# Fitting a nanobody to Cas6/Cmx6

A glutamate projected from a helix of the target, the bacterial type I-MYXAN CRISPR-associated protein Cas6/Cmx6, into a cradle of nanobody side chains. All structures and outcomes described here were computed, and none was measured.

Target sequence: MYWQETSHETKAVRDDVIDVAFSIACRTLPVDHAWVLSRAVLEVLPWLAEEGGAGVHTIHVAESGNGWMRPEGGDALLYLSRRTRLTLRVPRRRLEDTRRLSGHRLDIDGHSLAVGEGAERALATNPAVFARYIVTEGAVDESAFLAQAHAALRAMGVSPRKMLCGIEHTIRTPDAALRTRSLMVADLSPEESVALQAEGLGPERTLGCGLFLPHKDIREISPTGPGLE

Starting nanobody: EVQVVESGGGLVQPGGSLRLSCAASGFPFPFSIYAIGWYRQAPGNQHERVAIIVGTVGTDYPDSVKGRFTISRDNAKNTGYLQMNSLKSEDTAVYYCAAIDRRGRGRRYWGQGTQVTVSS

Predicted complex (target, then binder):
């Protein structure tokens, strides 16, 4: 008996990169946890540093709120809910290797984070995506940063018609301070949206930089003052 | 054409130091998006990663070299470095540099290797 699946699959959005979202048991974390979280994850999954498309999302709570602006303050604590997840972006072929993080207890500057079950999440096709941190790489202002971002997007085949960036934010590490800005990119086709999430933008993916997530689109009427008409 | 070339290997006594360089050229994207990894292989052994730098600060080392080896990079010169201090005879190996495309496809570009020999 012969059976063949038809090859009439429509032009598929790529699926070679995914997210794995872990439930966690953790009461509190420092707001500025990117470095220590990265180190703790890499201790368990050292291969993550070598994989294309791979990264460690920083942990955020809904009250920390506006992805456009982040309060400064390295001493502040996040108070986590049971809905909070630790999410890793990884190549699909690494799914089972990624799941080995389950059952580990991570130490984040004295805060215990127990890692539960990981669930696979396909990258979204939303026409708007947001990265909390993009390393600025020497851009002196918003205009320079957006120009660099635009050029990098064009080089990966993404033609953005809307972009907004936030003010500068600093990620602390023992060796240096990383200067970053948030970036929202909108009016993406499904293919462009997934490509941008899978490819990422700029360096430091294991510190949560350059990792895009789905976001609500900027409304056309973003309220500039009425006198600008 | 993309190229990765190692240099700086040689013969050194135990306790000595060497600095390896990894010169990259011909990349279609800014060098900053590539992770730089150093790997070694001794006769009869499987290769082992001894250092990686993902961006400018995201570094990792196995316990066998932690504290003795330091990876760094100069993105303006498209060059990665491995400073190896307090060398031991068990560090004797061919050392390879890899540039790793950190975007979704994860392509890797390898050099030809440079010999490091630690001999008393």
């Amino acid at each position: 008996m012969y059976w063949q699946e038809t090859s009439h699959e429509t032009k598929a959005v790529r699926d070679d990169v995914i997210d794995v979202a872990f439930s966690i048991a953790c009461r509190t974390l420092p707001v500025d946890h990117a470095w220590v979280l990265s180190r703790a994850v890499l201790e368990v999954l050292p291969w993550l540093a070598e994989e294309g498309g791979a990264g460690v999302h920083t942990i955020h709570v809904a009250e920390s709120g506006n992805g456009w602006m982040r309060p400064e303050g390295g001493d502040a604590l996040l108070y986590l809910s049971r809905r909070t997840r630790l999410t890793l972006r990884v190549p699909r072929r690494r799914l089972e290797d990624t799941r080995r993080l389950s059952g580990h207890r991570l130490d984040i500057d004295g805060h215990s984070l127990a890692v539960g079950e990981g669930a696979e999440r396909a990258l979204a096709t939303n026409p708007a995506v947001f990265a909390r941190y993009i390393v600025t790489e020497g851009a002196v202002d918003e205009s320079a940063f957006l120009a660099q971002a635009h050029a990098a997007l064009r080089a990966m085949g993404v033609s953005p018609r809307k972009m907004l960036c936030g003010i500068e934010h600093t990620i602390r590490t023992p060796d240096a301070a990383l200067r970053t800005r948030s970036l929202m990119v909108a009016d993406l086709s499904p293919e462009e949206s997934v490509a941008l999430q899978a490819e990422g933008l700029g360096p430091e993916r294991t510190l949560g930089c350059g990792l895009f997530l789905p976001h609500k689109d900027i409304r056309e009427i973003s309220p500039t003052g009425p006198g600008l008409e | 054409e993309v190229q990765v070339v190692e240099s700086g290997g040689g013969l050194v006594q135990p306790g000595g130091s060497l600095r390896l360089s990894c010169a990259a050229s011909g990349f279609p994207f800014p060098f900053s998006i590539y992770a730089i990894g150093w790997y070694r292989q001794a006769p009869g052994n499987q290769h082992e990663r001894v250092a990686i730098i993902v961006g400018t600060v995201g570094t990792d080392y196995p316990d066998s070299v932690k504290g003795r080896f330091t990876i760094s990079r100069d993105n303006a010169k498209n060059t990665g470095y491995l400073q190896m201090n307090s060398l031991k005879s068990e560090d004797t190996a061919v050392y390879y540099c890899a540039a790793i495309d950190r975007r979704g496809r994860g392509r890797r570009y390898w050099g030809q290797g440079t010999q490091v020999t630690v001999s008393s």

Residues are numbered sequentially along each chain, without an antibody numbering scheme. The glutamate, target Glu50, met binder Tyr39, Arg49, Ile52, Ile100 and Arg108. Among the nanobody's binding loops, CDR1 reached target Glu137 and Ala155, CDR2 spanned target Arg39 and Glu204, and CDR3 lay against target Gly53 and Glu199. Each mutant was made from the best design so far, initially this starting nanobody.

## 1. p.Thr56Asn + p.Ile100Arg

Thr56 in CDR2 hydrogen-bonded to target Glu204 through backbone and side chain, while Ile100 in CDR3 rested against target Glu50. The mutant was predicted to perform far worse than the starting design. No reliable pose emerged. Although arginine complements glutamate in charge, it may have crowded a site already served by binder arginines.

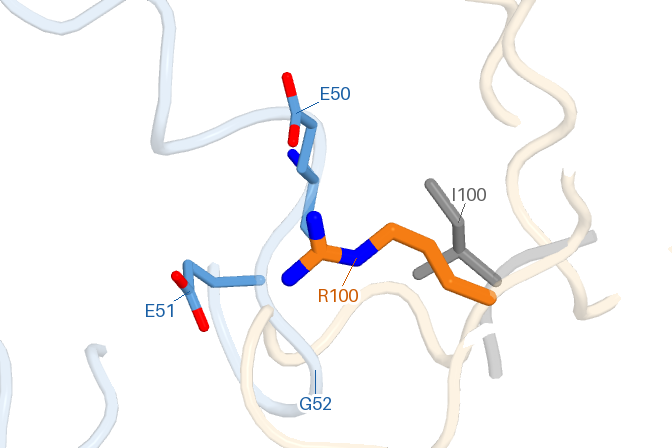
Binder p.Ile100Arg overlaid on the earlier pose, with the old side chain gray, the new one orange, and target Glu50, Glu51 and Gly52 blue. Dashes in these pictures mark polar contacts in a single prediction; some don't hold up in repeat predictions, and the text doesn't count them.

## 2. p.Thr59Lys + p.Gly104Ser

The backbone of binder Thr59 hydrogen-bonded to target Arg39, and Gly104 in CDR3 grazed target Gly53, Ala198 and their neighbors. The pair amounted to a large downgrade in predicted binding. Its contacts were uncertain, but lysine could have repelled target Arg39, or serine could have lacked room.

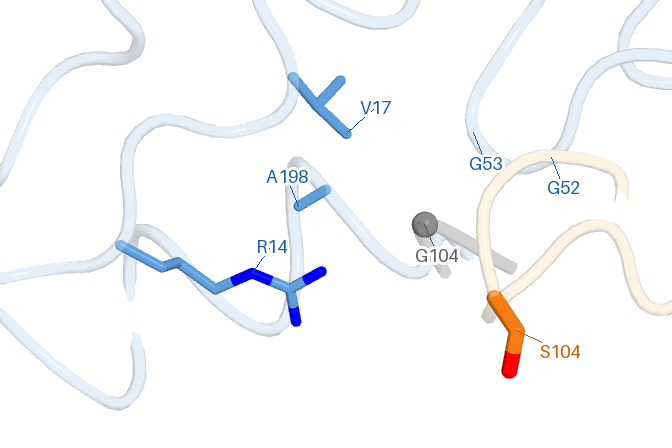
Binder p.Gly104Ser overlaid on the earlier pose, near target Arg14, Gly53 and Ala198.

## 3. p.Gly104Lys + p.Arg105Gly

Binder Gly104 brushed target Arg14 and Glu199, and binder Arg105 formed a salt bridge with that glutamate. With these substitutions, the modelled binder appeared to bind much less tightly. It could not be placed confidently. Net charge was unchanged, suggesting that the placement of bulk or charge mattered.

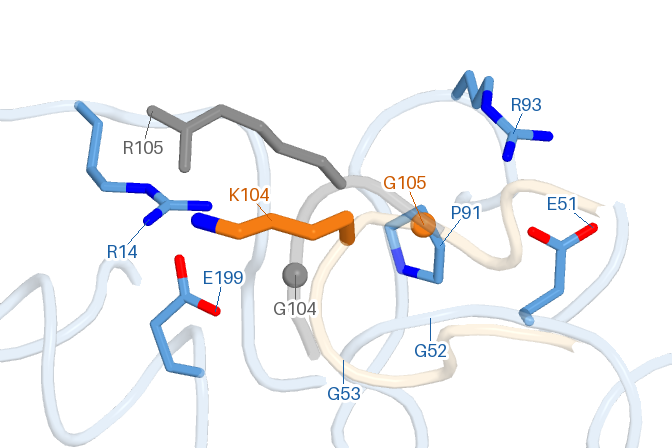
Binder p.Gly104Lys + p.Arg105Gly overlaid on the earlier pose, near target Arg14, Glu51 and Glu199.

## 4. p.Gly55Lys + p.Val57Lys

In CDR2, Gly55 skimmed target Pro203 and Glu204, while Val57 leaned on target Thr173 and made a backbone hydrogen bond to target Glu204. Predicted target engagement was greatly reduced. No dependable pose was found. Replacing a compact, nonpolar valine with a long, charged lysine may have spoiled the packing.

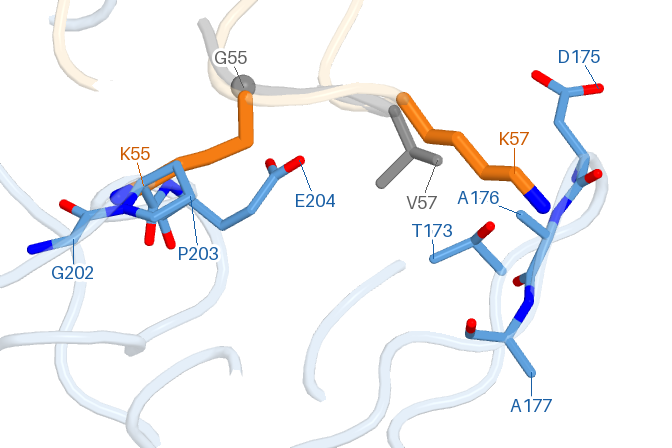
Binder p.Gly55Lys + p.Val57Lys overlaid on the earlier pose, near target Thr173, Asp175 and Glu204.

## 5. p.Gly55Ala + p.Arg108Glu

Binder Gly55 made only glancing contacts, whereas binder Arg108 held target Glu50 through a salt bridge and a hydrogen bond to its backbone. With this pair, binding was expected to be far poorer. The new contacts were unresolved, but the charge reversal plausibly turned attraction to target Glu50 into repulsion.

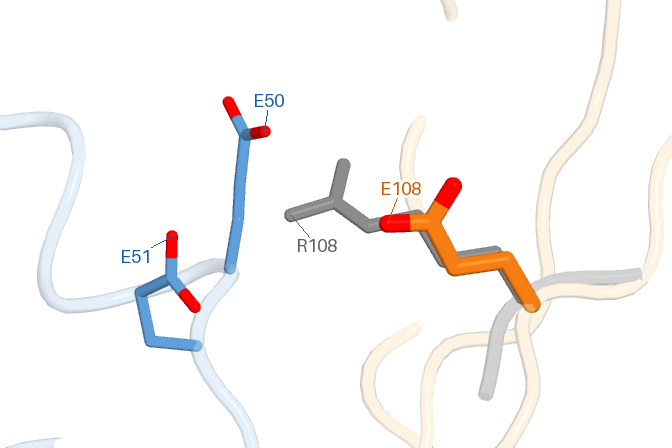
Binder p.Arg108Glu overlaid on the earlier pose, near target Glu50 and Glu51.

## 6. p.Arg103Lys + p.Arg108Ser

Binder Arg103 lay against target Glu199 and shared a backbone hydrogen bond with target Gly53; binder Arg108 paired with target Glu50. In the prediction, this mutant performed far worse than the best design so far. Its placement was uncertain. Serine cannot form a salt bridge, and lysine lacks arginine's flat guanidinium group, so either change could have contributed.

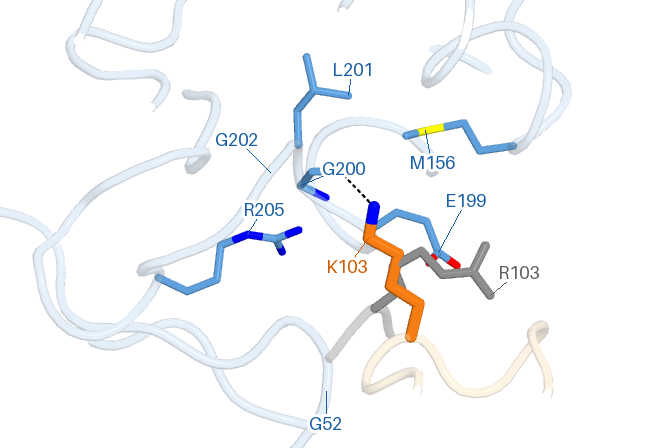
Binder p.Arg103Lys with target Gly52, Glu199 and Arg205.

## 7. p.Gly55Ala + p.Arg105Lys

Binder Gly55 sat lightly against target Pro203 and Glu204, and binder Arg105 formed its ion pair with target Glu199. These substitutions were a severe downgrade to computed binding. No trustworthy pose remained, and the contacts did not explain why such mild changes cost so much.

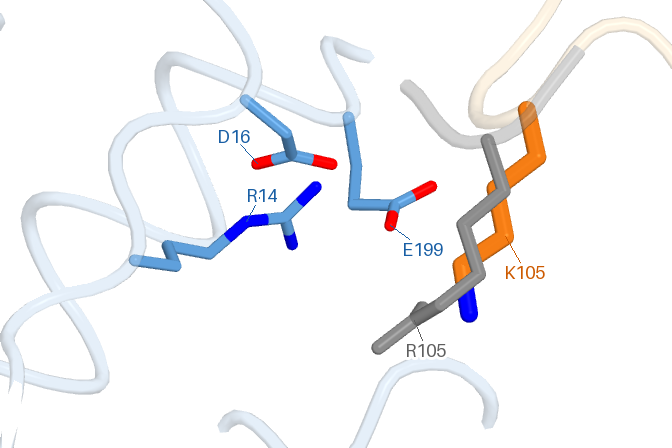
Binder p.Arg105Lys with target Arg14, Asp16 and Glu199.

## 8. p.Arg105Lys + p.Arg108Tyr

Binder Arg105 and Arg108 formed salt bridges with target Glu199 and Glu50, respectively. With both replaced, the nanobody was predicted to bind far less tightly. Its contacts could not be assigned. Tyrosine offers size and hydrogen bonding but no positive charge, which may have left target Glu50 less well matched.

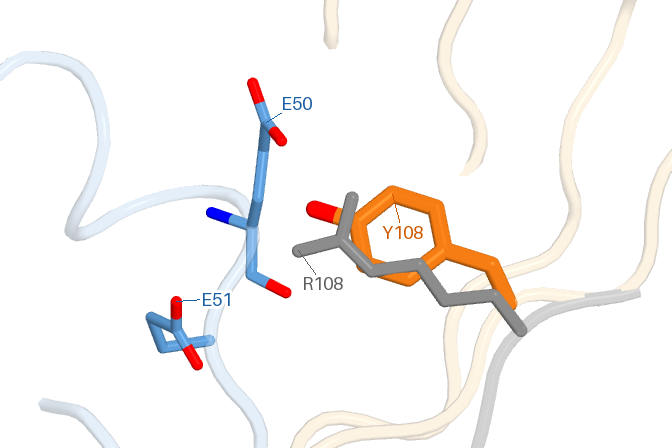
Binder p.Arg108Tyr overlaid on the earlier pose, near target Glu50 and Glu51.

## 9. p.Ile100Leu + p.Arg105Ser

Binder Ile100 pressed against target Glu50, while binder Arg105 paired with target Glu199. The computed effect on engagement was a steep reduction. No convincing pose emerged. Leucine branches farther from the backbone than isoleucine and may have fitted poorly, although its effect could not be separated from the serine's.

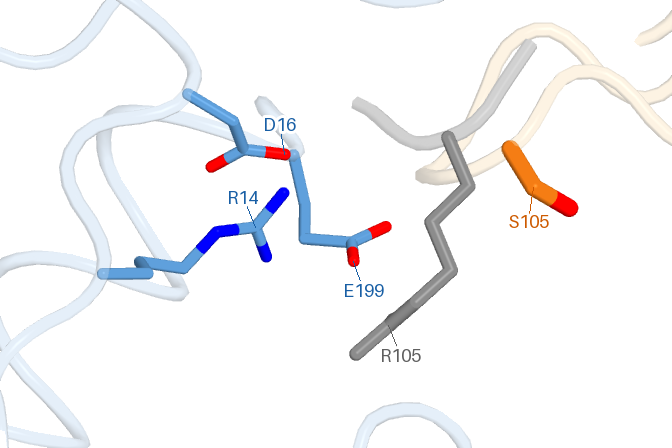
Binder p.Arg105Ser with target Arg14, Asp16 and Glu199.

## 10. p.Gly104Ser + p.Arg108Glu

Binder Gly104 lay beside target Gly53 and Ala198, and binder Arg108 countered the charge of target Glu50. Once both were substituted, predicted binding was much poorer, so the starting design still stood. The pose was unreliable; crowding in CDR3 and repulsion from target Glu50 were both plausible causes.

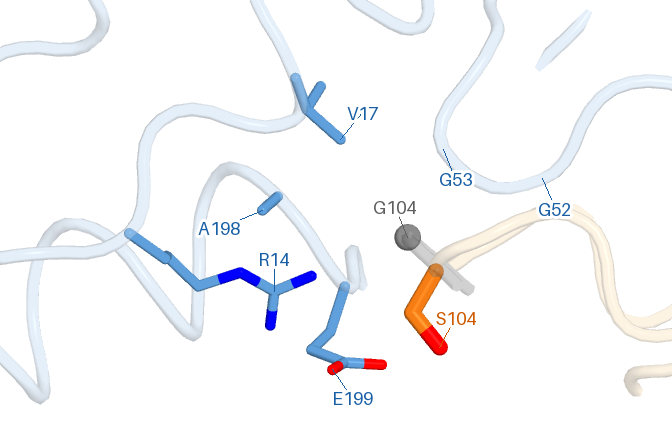
Binder p.Gly104Ser overlaid on the earlier pose, near target Gly53, Ala198 and Glu199.

## 11. p.Thr56Ser + p.Gly58Leu

Binder Thr56 and Gly58 both made backbone hydrogen bonds to target Glu204, and the threonine also used its hydroxyl. Against the target, this mutant was predicted to perform better, and it became the best design so far.

Binder Ser56 preserved the threonine's hydrogen bonds, while Leu58 traded the glycine's bond for packing against target Trp35, Arg39 and Leu42. Elsewhere, binder Ile33 gained contact with target Pro203, binder Val54 left target Thr206, and binder Asp60 lost its salt bridge to target Arg39. Leucine suits a surface built from an aromatic ring, another leucine and arginine's hydrocarbon stem. Covering that patch probably outweighed the losses, although neither substitution was tested alone.

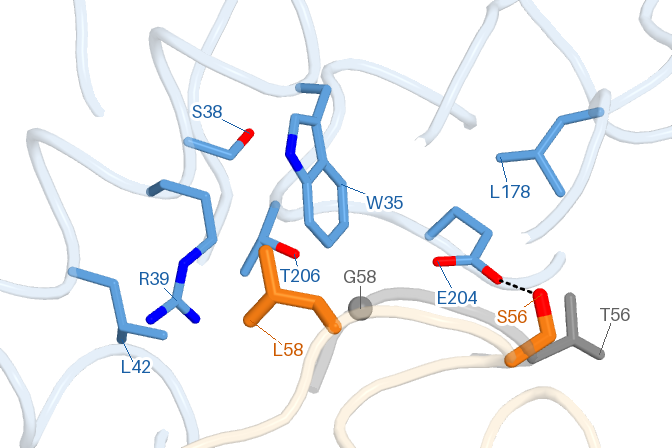
Binder p.Thr56Ser + p.Gly58Leu with target Trp35, Arg39, Leu42 and Glu204.

## 12. p.Phe29Lys + p.Val57Leu

In the design now carrying Ser56 and Leu58, binder Phe29 touched target Ala155, and binder Val57 nestled against target Trp35 and Thr173. The new pair represented a major downgrade in modelled binding. It had no well-defined pose. Lysine may have disrupted a nonpolar contact, or leucine may have overfilled the valine's space.

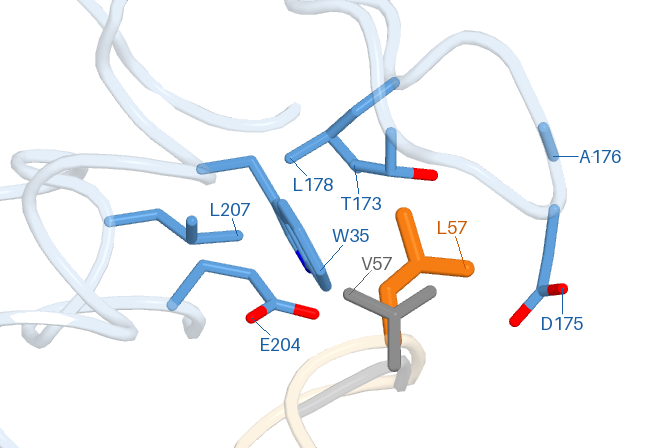
Binder p.Val57Leu with target Trp35, Thr173 and Leu178.

## 13. p.Gly55Arg + p.Asp60Met

Binder Gly55 scarcely reached target Glu204, and binder Asp60 only grazed target Leu42 and Pro46. With these substitutions, the modelled binder appeared to bind about as tightly, and neither was carried forward.

The pose shifted. Binder Arg55 formed salt bridges with target Asp175 and Glu204, and binder Met60 settled against target Leu42 and Pro46. However, CDR1 lost contacts with target Glu137, Ala155 and Gly202. Gains in one loop seemingly offset losses in another.

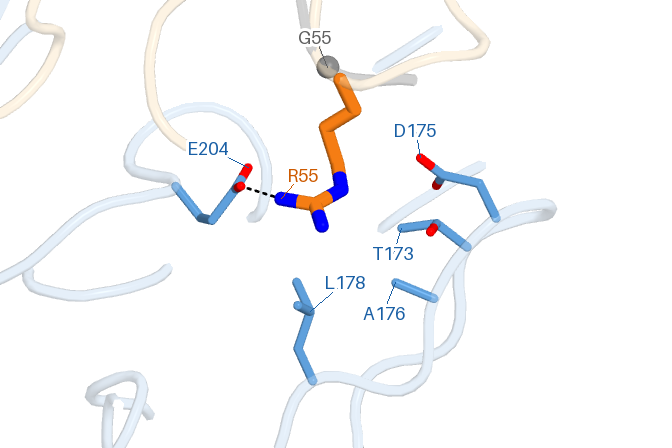
Binder p.Gly55Arg near target Asp175 and Glu204, with the old binder overlaid on the new pose.

## 14. p.Ser32Met + p.Gly104His

Binder Ser32 hydrogen-bonded to target Glu137 and touched target Pro203; binder Gly104 now shared a backbone hydrogen bond with target Ala198. Predicted engagement fell sharply relative to the best design so far. The new contacts were uncertain. Methionine lacks serine's hydroxyl, and histidine may have been too bulky where the backbones met.

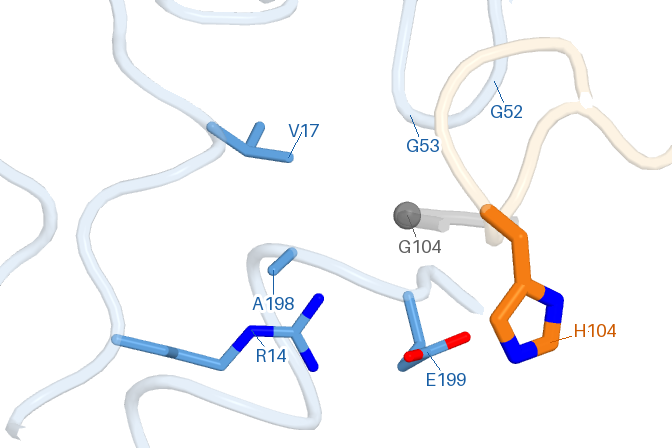
Binder p.Gly104His overlaid on the earlier pose, near target Arg14, Gly53 and Ala198.

## 15. p.Asp60Phe + p.Arg105Gly

Binder Asp60 made little contact with target Leu42 and Pro46. Binder Arg105 now formed a salt bridge with target Asp16 but lay near the like charge of target Arg14. With both replaced, binding was expected to be better, and this mutant became the best design so far.

Binder Phe60 lay against target Arg39 and Leu42, plausibly extending the nonpolar contact made by binder Leu58. Binder Gly105 only brushed target Arg14 and Asp16, shedding both the salt bridge and a possible repulsion. The binder's backbone gained a hydrogen bond from Gly104 to target Arg14 and lost one from Arg102 to target Arg205. Because p.Arg105Gly also appeared in mutant 3, that earlier loss probably reflected the accompanying lysine or the different background.

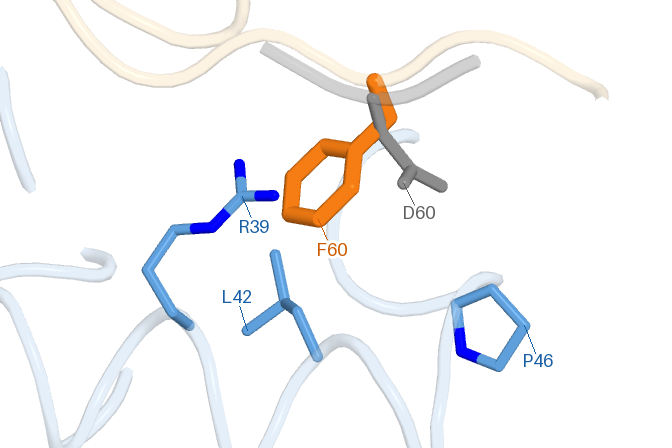
Binder p.Asp60Phe with target Arg39, Leu42 and Pro46.

## 16. p.Ser32Arg + p.Gly104Ala

Binder Ser32 still contacted target Glu137 and Pro203, while the backbone of binder Gly104 hydrogen-bonded to target Arg14 and Ala198. The mutant was predicted to perform far worse than the best design so far and was not kept.

Binder Arg32 gained a salt bridge with target Glu137, but binder Ala104 lost the glycine's hydrogen bonds. Binder Arg103 also lost its packing and salt bridge with target Glu199, and binder Ile33 left target Gly202. Even a methyl group may have displaced CDR3, though the new arginine could have shared responsibility.

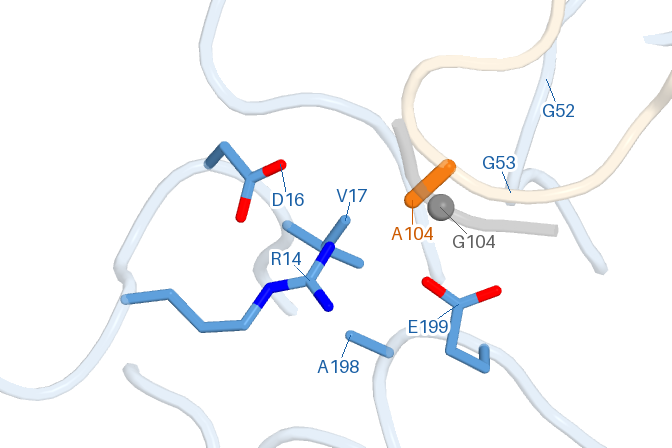
Binder p.Gly104Ala with target Arg14, Ala198 and Glu199.

## What the target wanted from a binder

The best design overall was mutant 15, carrying p.Thr56Ser + p.Gly58Leu + p.Asp60Phe + p.Arg105Gly. It was predicted to perform far better than the starting nanobody, with a confidently modelled interface.

Final sequence: EVQVVESGGGLVQPGGSLRLSCAASGFPFPFSIYAIGWYRQAPGNQHERVAIIVGSVLTFYPDSVKGRFTISRDNAKNTGYLQMNSLKSEDTAVYYCAAIDRRGGGRRYWGQGTQVTVSS

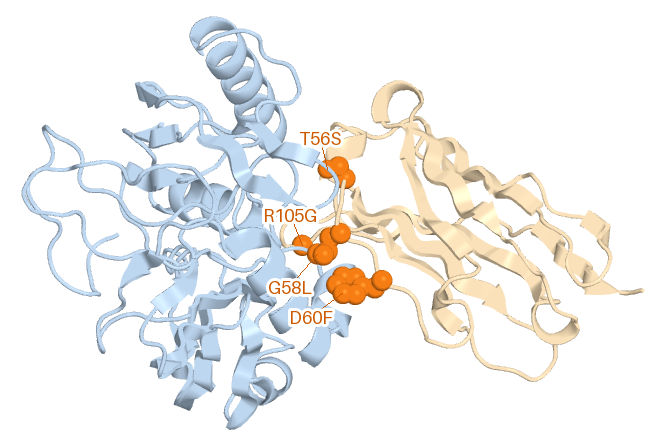
The final complex, with the target pale blue, the binder pale orange, and side chains that differ from the start as orange spheres.

The predictions favored nonpolar side chains over target Trp35, Arg39 and Leu42, supplied by binder Val57, Leu58 and Phe60. They also favored retaining binder Tyr39, Arg49, Ile100 and Arg108 around target Glu50, and small hydroxyl side chains at binder positions 32 and 56, facing target Glu137 and Glu204. In CDR3, the preferred arrangement had Arg102 bonding to the target's backbone, Arg103 pairing with target Glu199, and Gly104 allowing a close approach. Binder position 105 needed no side chain in the final design.

Every mutant that replaced binder Gly104, Arg108, Ile100 or Val57 fared far worse, although paired substitutions left individual blame uncertain. The predictions therefore favored leaving those positions alone and covering the helix's nonpolar patch, whereas mutants that added salt bridges while losing established contacts brought no gain.